# Side-chain substitutions in a minibinder against the bacterial cAMP receptor protein

The target was the bacterial cAMP receptor protein.

Target sequence: MTSGLEEFGIVDDDAPIARAPEISGGKPVEASDKKTDPEQIKKALEGISLFTGLLPTHLDRIAKLAREYEYTRNEYVFHHGDEGDGLYLVLDGAIRISRNMSGMGEEALAVLRPGQHFGEMSLIDDDVPRSADALCHENARLLKLPKFDLRDLMFVDRELAYELLWRFVRGLSSRLRDSNDRLMMLTATSKF

Starting binder sequence: SKYDKPIEVLIKLLKLLGKAESLVFVPDETAPDSPENIQAREEYAEAMDELSALLAEADAFRQ

Every structure and effect described here was computed from a predicted interface, and none was measured.

## Candidate 1: p.Asp4Gln and p.Val24Ala

In the starting binder, which was the initial template, Asp4 of the first helix formed a salt bridge with target Arg158, and Val24 rested against target Asn180. The prediction flagged this pair of substitutions as possibly neutral for affinity, and the template was kept.

In a shifted pose, Gln4 hydrogen-bonded to Arg158, Ala24 had no steady partner, and binder Ala58 left target Trp166. The hydrogen bond may have stood in for the salt bridge.

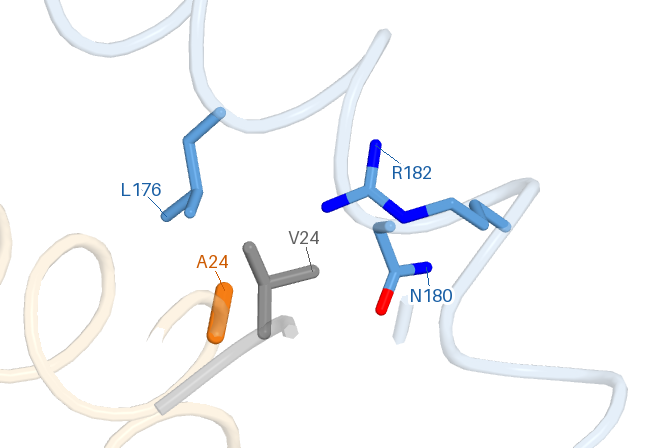
The p.Val24Ala site near target Leu176, Asn180 and Arg182, with the old side chain gray, the new one orange and target residues blue. In every panel, a dashed line is a polar contact in that particular model; the text goes by what most predictions agree on, which may be fewer bonds.

## Candidate 2: p.Leu10Trp and p.Ala45Trp

Binder Leu10 lay against target Tyr162, Leu165 and Trp166, whereas Ala45, in the second helix, had no steady contact. As modelled, this candidate might well bind as tightly as the template, and it was set aside.

Trp10 kept the same neighbours and hydrogen-bonded to the Tyr162 backbone, while Trp45 remained unengaged. This aromatic patch apparently accepted extra bulk without rewarding it.

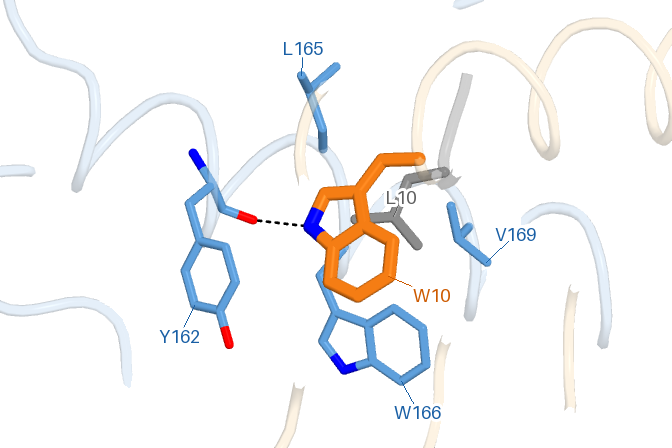
The p.Leu10Trp site with target Tyr162, Leu165, Trp166 and Val169.

## Candidate 3: p.Glu21Gln

Glu21, in the binder's first helix, paired with the charge of target Arg175 and touched target Leu176. Predicted affinity stayed about the same, so the template stood.

Gln21 lost the salt bridge but still met Leu176, and binder Tyr44 reached target Leu183. The ion pair probably contributed little overall, as is common when water competes for both charges.

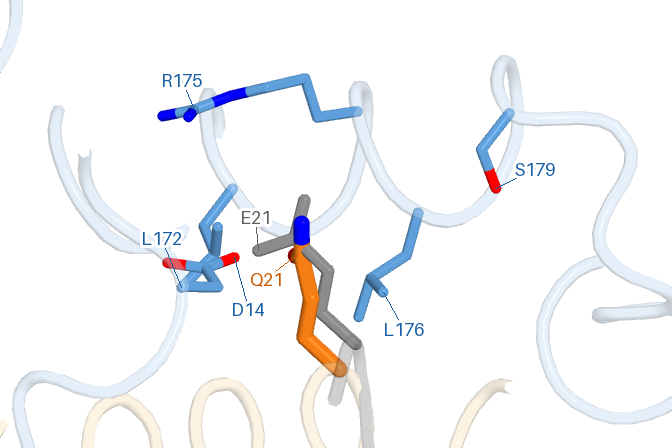
The p.Glu21Gln site with target Leu172, Arg175, Leu176 and Ser179.

## Candidate 4: p.Asp4Glu and p.Met48Val

Binder Asp4 was paired with target Arg158, and Met48, in the second helix, only grazed target Leu176. The calculation pointed to little change in affinity, and neither substitution was retained.

Glu4 preserved the salt bridge, and Val48 met target Leu186. The flexible arginine could presumably accommodate an acid of either length.

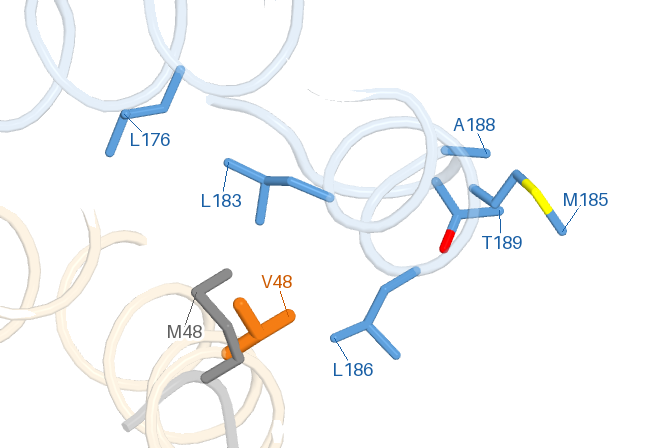
The p.Met48Val site with target Leu176, Leu183, Met185 and Leu186.

## Candidate 5: p.Tyr3Lys and p.Leu51His

Tyr3, near the binder's amino terminus, lay against target Arg158, Glu159 and Tyr162; Leu51, in the second helix, had no steady partner. This candidate was expected to bind about as tightly as the template, which remained in place.

Lys3 touched the same residues, and His51 brushed target Ser173. Lysine's long aliphatic stem may have replaced the packing of the ring.

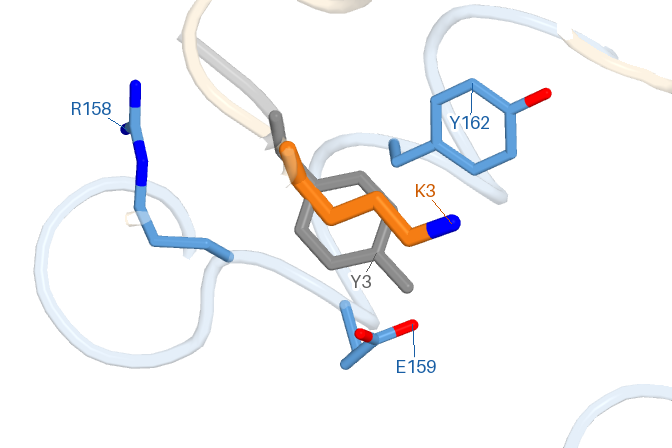
The p.Tyr3Lys site with target Arg158, Glu159 and Tyr162.

## Candidate 6: p.Asp28Met

Asp28, toward the far end of the binder's first helix, made no steady contact with the target. Predicted affinity went up, and this candidate became the template.

Met28 settled against target Met101, Met104 and Leu186. The pose shifted, bringing binder Ala20 onto target Leu176 and moving binder Val24 from target Asn180 to Ser179 and Leu183. A flexible, nonpolar side chain probably suited this greasy patch better than a short carboxylate, which is costly to remove from water.

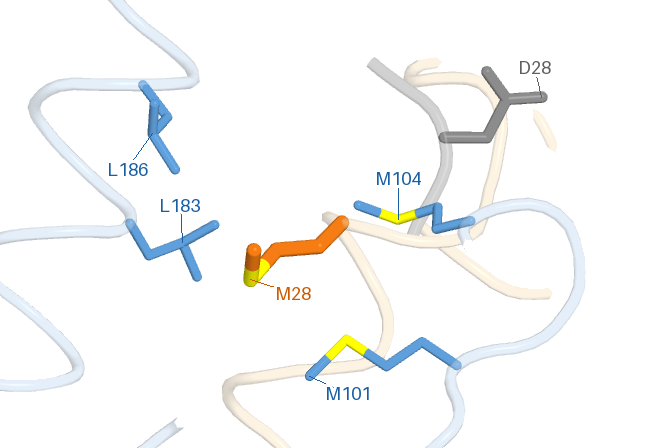
The p.Asp28Met site with target Met101, Met104, Leu183 and Leu186, the old binder superimposed on the new pose.

## Candidate 7: p.Ser22Glu and p.Pro27Gln

In the binder's first helix, Ser22 lacked a steady partner and Pro27 touched target Leu183. The prediction flagged a possible affinity gain, and both substitutions entered the template.

Glu22 formed a salt bridge with target Arg99, and Gln27 kept the Leu183 contact. Binder Leu14 also reached target Leu172, and binder Glu21 hydrogen-bonded to target Ser179. The new charge pair, a more regular helix without proline, or both could have been responsible.

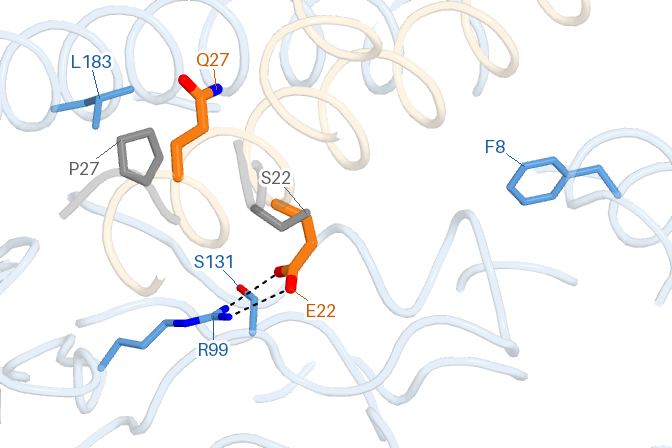
The p.Ser22Glu and p.Pro27Gln sites with target Phe8, Arg99, Ser131 and Leu183.

## Candidate 8: p.Leu17Glu and p.Arg62Asn

Leu17, midway along the binder's first helix, sat against target Val169 and Leu172. Arg62, at the end of the second, leaned on target Trp166 near the like charge of target Arg170. This candidate was predicted to bind far less tightly than the template and was discarded.

The pose shifted, with Glu17 pairing with target Arg99 and touching target Leu176. Asn62 stayed on Trp166 and hydrogen-bonded to target Tyr162. Contacts at the binder's amino terminus rearranged, and Asp4 lost its bridge to target Arg158. Placing a charge on a hydrophobic surface was the likelier cause, although neither substitution was tested alone.

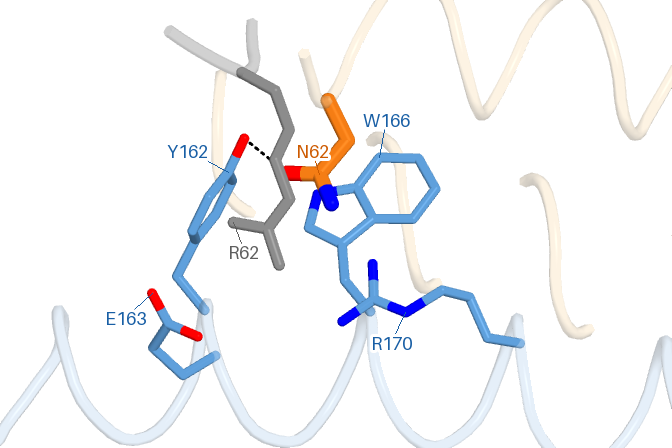
The p.Arg62Asn site with target Tyr162, Glu163, Trp166 and Arg170.

## Candidate 9: p.Glu8Pro and p.Val24Ile

Binder Glu8, in the first helix, had no steady contact, while Val24 touched target Ser179 and Leu183. Predicted affinity held roughly level, leaving the template unchanged.

Pro8 was likewise unengaged. Ile24 additionally reached target Leu176 and Asn180, while binder Leu14 lost target Leu172. A packing benefit could have been offset by proline's tendency to disturb helices, or both effects could have been small.

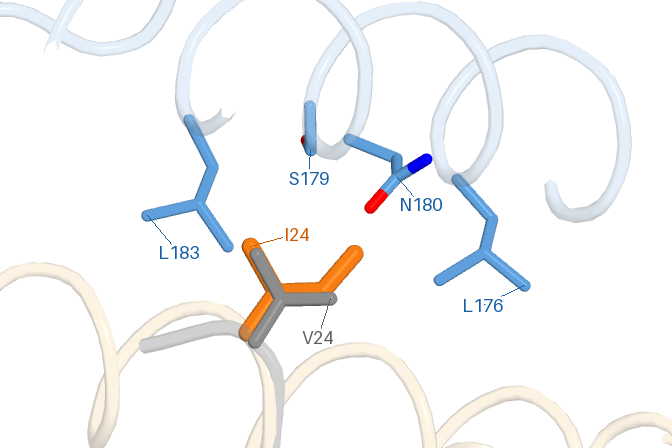
The p.Val24Ile site with target Leu176, Ser179, Asn180 and Leu183.

## Candidate 10: p.Val24Ile

Here binder Val24, resting on target Ser179 and Leu183, was the only residue changed. The computed result suggested no real effect on affinity, and valine stayed.

Ile24 again added target Leu176 and Asn180. The wider contact thus seemed to be worth little even without the proline.

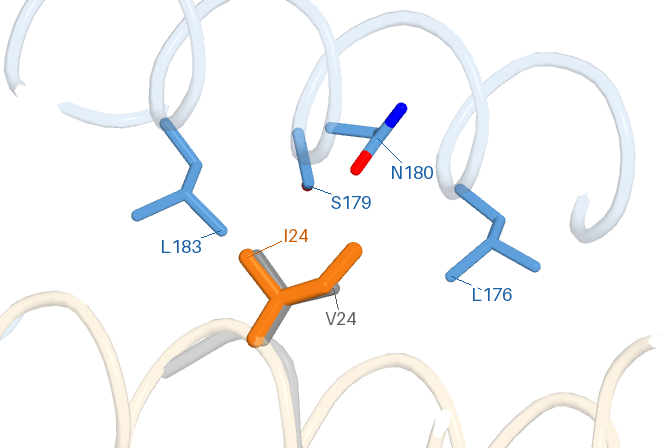
The lone p.Val24Ile substitution with target Leu176, Ser179, Asn180 and Leu183.

## Candidate 11: p.Ile11Arg and p.Lys15Tyr

In the binder's first helix, Ile11 touched target Leu5, Phe8 and Leu165, and Lys15 lay against target Ile124 and Asp125. In the model, this candidate might well bind as tightly as the template, which was retained.

Arg11 kept only Leu165, and Tyr15 scarcely reached Ile124. Binder Leu14 and Ala58 also lost target Leu165 and Trp166, respectively. The thinner contacts did not explain the level outcome.

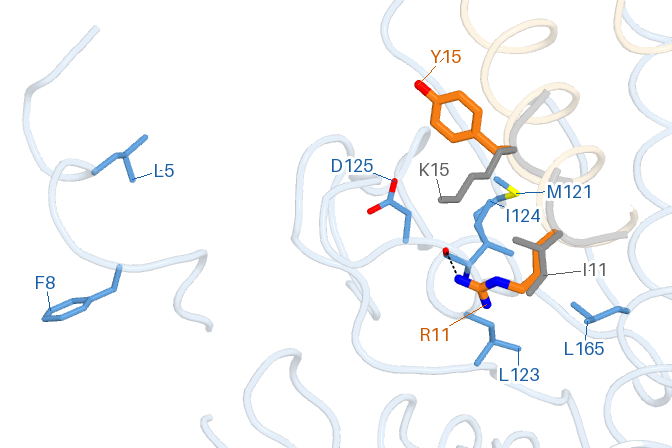
The p.Ile11Arg and p.Lys15Tyr sites with target Leu5, Phe8, Ile124, Asp125 and Leu165.

## Candidate 12: p.Leu13Ile and p.Leu14Ile

Binder Leu13 touched target Val169, and its neighbour Leu14 nestled among target Ile124, Leu165, Phe168, Val169 and Leu172. Predicted affinity rose, and the pair was carried into the template.

Ile13 stayed on Val169, while Ile14 exchanged Phe168 for target Met121. Farther along the helix, binder Glu29 gained target Ser102. Since leucine and isoleucine differ only in branching, a closer fit to this hydrophobic surface was the likely reason, though the credit could not be assigned to either position.

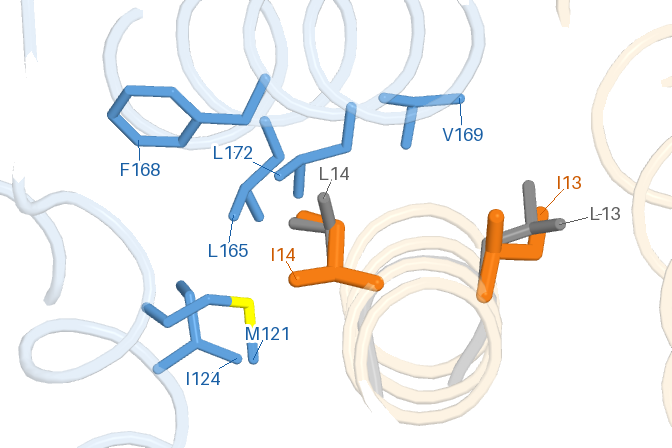
The p.Leu13Ile and p.Leu14Ile sites with target Met121, Ile124, Leu165, Phe168, Val169 and Leu172.

## Candidate 13: p.Glu8Pro and p.Val24Ile

In the updated template, binder Glu8 still lacked a steady partner and Val24 still met target Ser179 and Leu183. The pair was flagged as possibly neutral for predicted affinity and was not adopted.

Pro8 found no steady contact, and Ile24 once more extended to target Leu176 and Asn180. The isoleucines at positions 13 and 14 apparently had not altered these sites' tolerance.

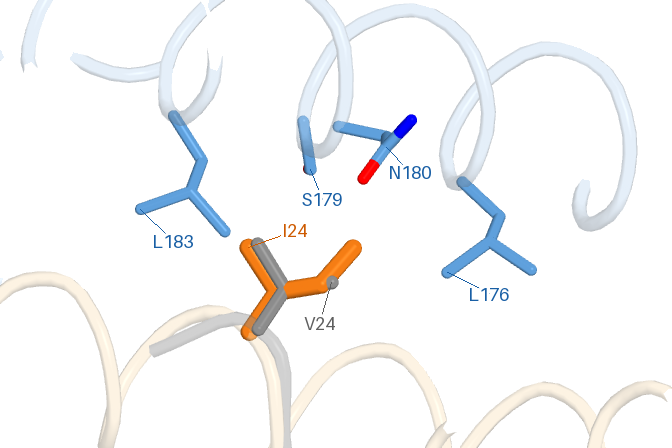
The p.Val24Ile substitution beside target Leu176, Ser179, Asn180 and Leu183.

## Candidate 14: p.Leu10Tyr and p.Phe25Gln

Binder Leu10 lay against target Tyr162, Leu165 and Trp166, while Phe25 covered Arg99, Met101 and Leu109 on the target's strands. This candidate was expected to bind about as tightly as the template and went no further.

Tyr10 added target Val169, and binder Arg62 and the backbone of binder Phe61 hydrogen-bonded to Tyr162. Gln25 kept only Arg99, binder Met28 left Met101, and binder Glu21 lost target Arg175. Gains at one end of the interface may have balanced losses at the other.

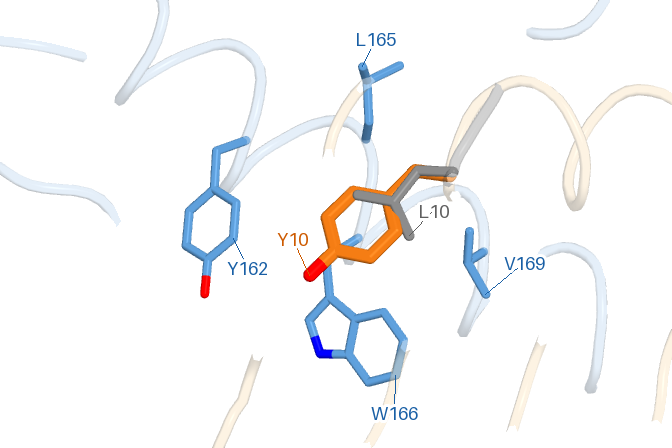
The p.Leu10Tyr site with target Tyr162, Leu165, Trp166 and Val169.

## Candidate 15: p.Val24Ile and p.Phe61Tyr

Binder Val24 contacted target Ser179 and Leu183, and Phe61, in the second helix, just skimmed target Tyr162. Predicted affinity was essentially unchanged, and the template stood.

Ile24 again added target Leu176 and Asn180, while Tyr61 had no steady partner. Position 61 probably lay too far toward the rim for a hydroxyl to matter.

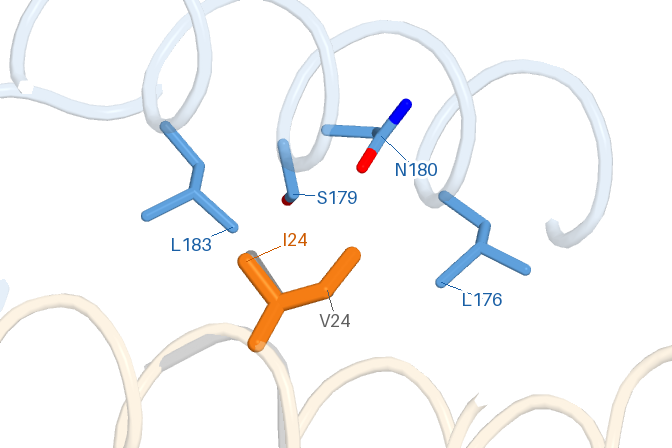
The p.Val24Ile site among target Leu176, Ser179, Asn180 and Leu183.

## Candidate 16: p.Ile11Tyr and p.Glu29Met

Binder Ile11 now touched only target Leu165, while Glu29 formed a salt bridge with target Arg99 and lay against target Met101 and Ser102. The prediction indicated little effect on affinity, and neither substitution was kept.

Tyr11 added target Ile124, and Met29 retained only Met101. The added packing may have offset the lost bridge, or binder Glu22 may have been partner enough for Arg99.

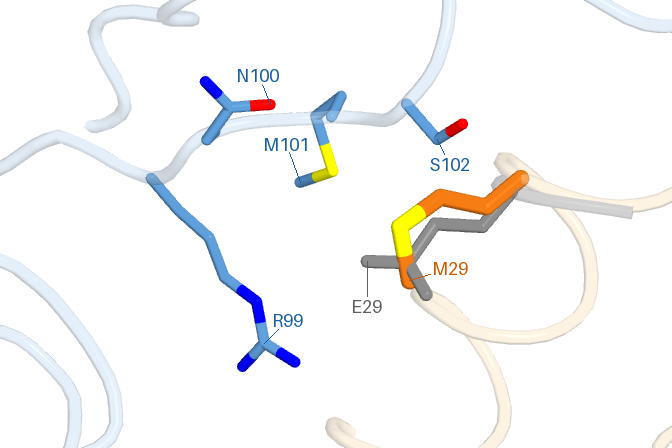
The p.Glu29Met site with target Arg99, Asn100, Met101 and Ser102.

## The resulting binder

The best design overall was candidate 12, carrying p.Leu13Ile, p.Leu14Ile, p.Ser22Glu, p.Pro27Gln and p.Asp28Met. Its interface was modelled with confidence, and its predicted binding was far better than that of the starting binder.

Final binder sequence: SKYDKPIEVLIKIIKLLGKAEELVFVQMETAPDSPENIQAREEYAEAMDELSALLAEADAFRQ

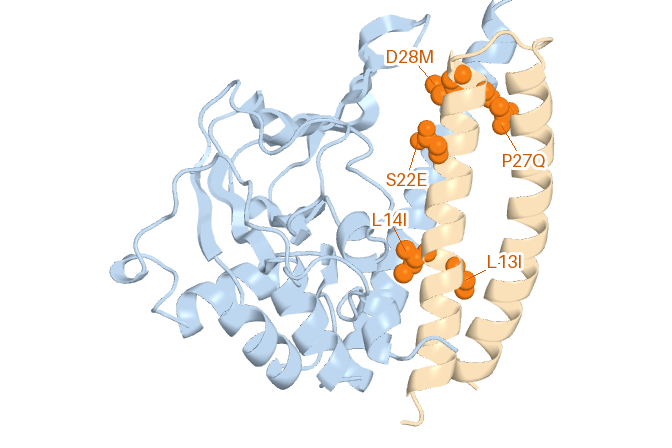
The whole final complex, with the target pale blue, the binder pale orange and side chains that differ from the start as orange spheres.

## What the target wanted from a binder

The predictions favored a long nonpolar face on the binder's first helix. Ile7, Leu10, Ile13, Ile14 and Leu17 followed the target helix from Tyr162 to Leu172, with isoleucine preferred at 13 and 14 as a pair. Methionine at 28 extended this face to target Met101, Leu183 and Leu186, and was the only substitution to bring a predicted gain on its own. Binder Phe25 covered the adjoining target strands, while the second helix contributed more lightly through Met48, Ala58 and Arg62.

Around this face, acidic binder residues met target arginines: Asp4 with Arg158, Glu21 with Arg175, and Glu22 and Glu29 with Arg99. The predictions favored Glu22 together with glutamine in place of Pro27, whereas candidates with an uncharged residue at 4, 21 or 29 fared about the same as their templates.

Candidates with larger side chains at binder positions 10, 11 or 24 gained nothing in predicted affinity, so added contact alone was a poor guide. The change to avoid was p.Leu17Glu with p.Arg62Asn, most likely because position 17 needed a nonpolar side chain against target Val169 and Leu172.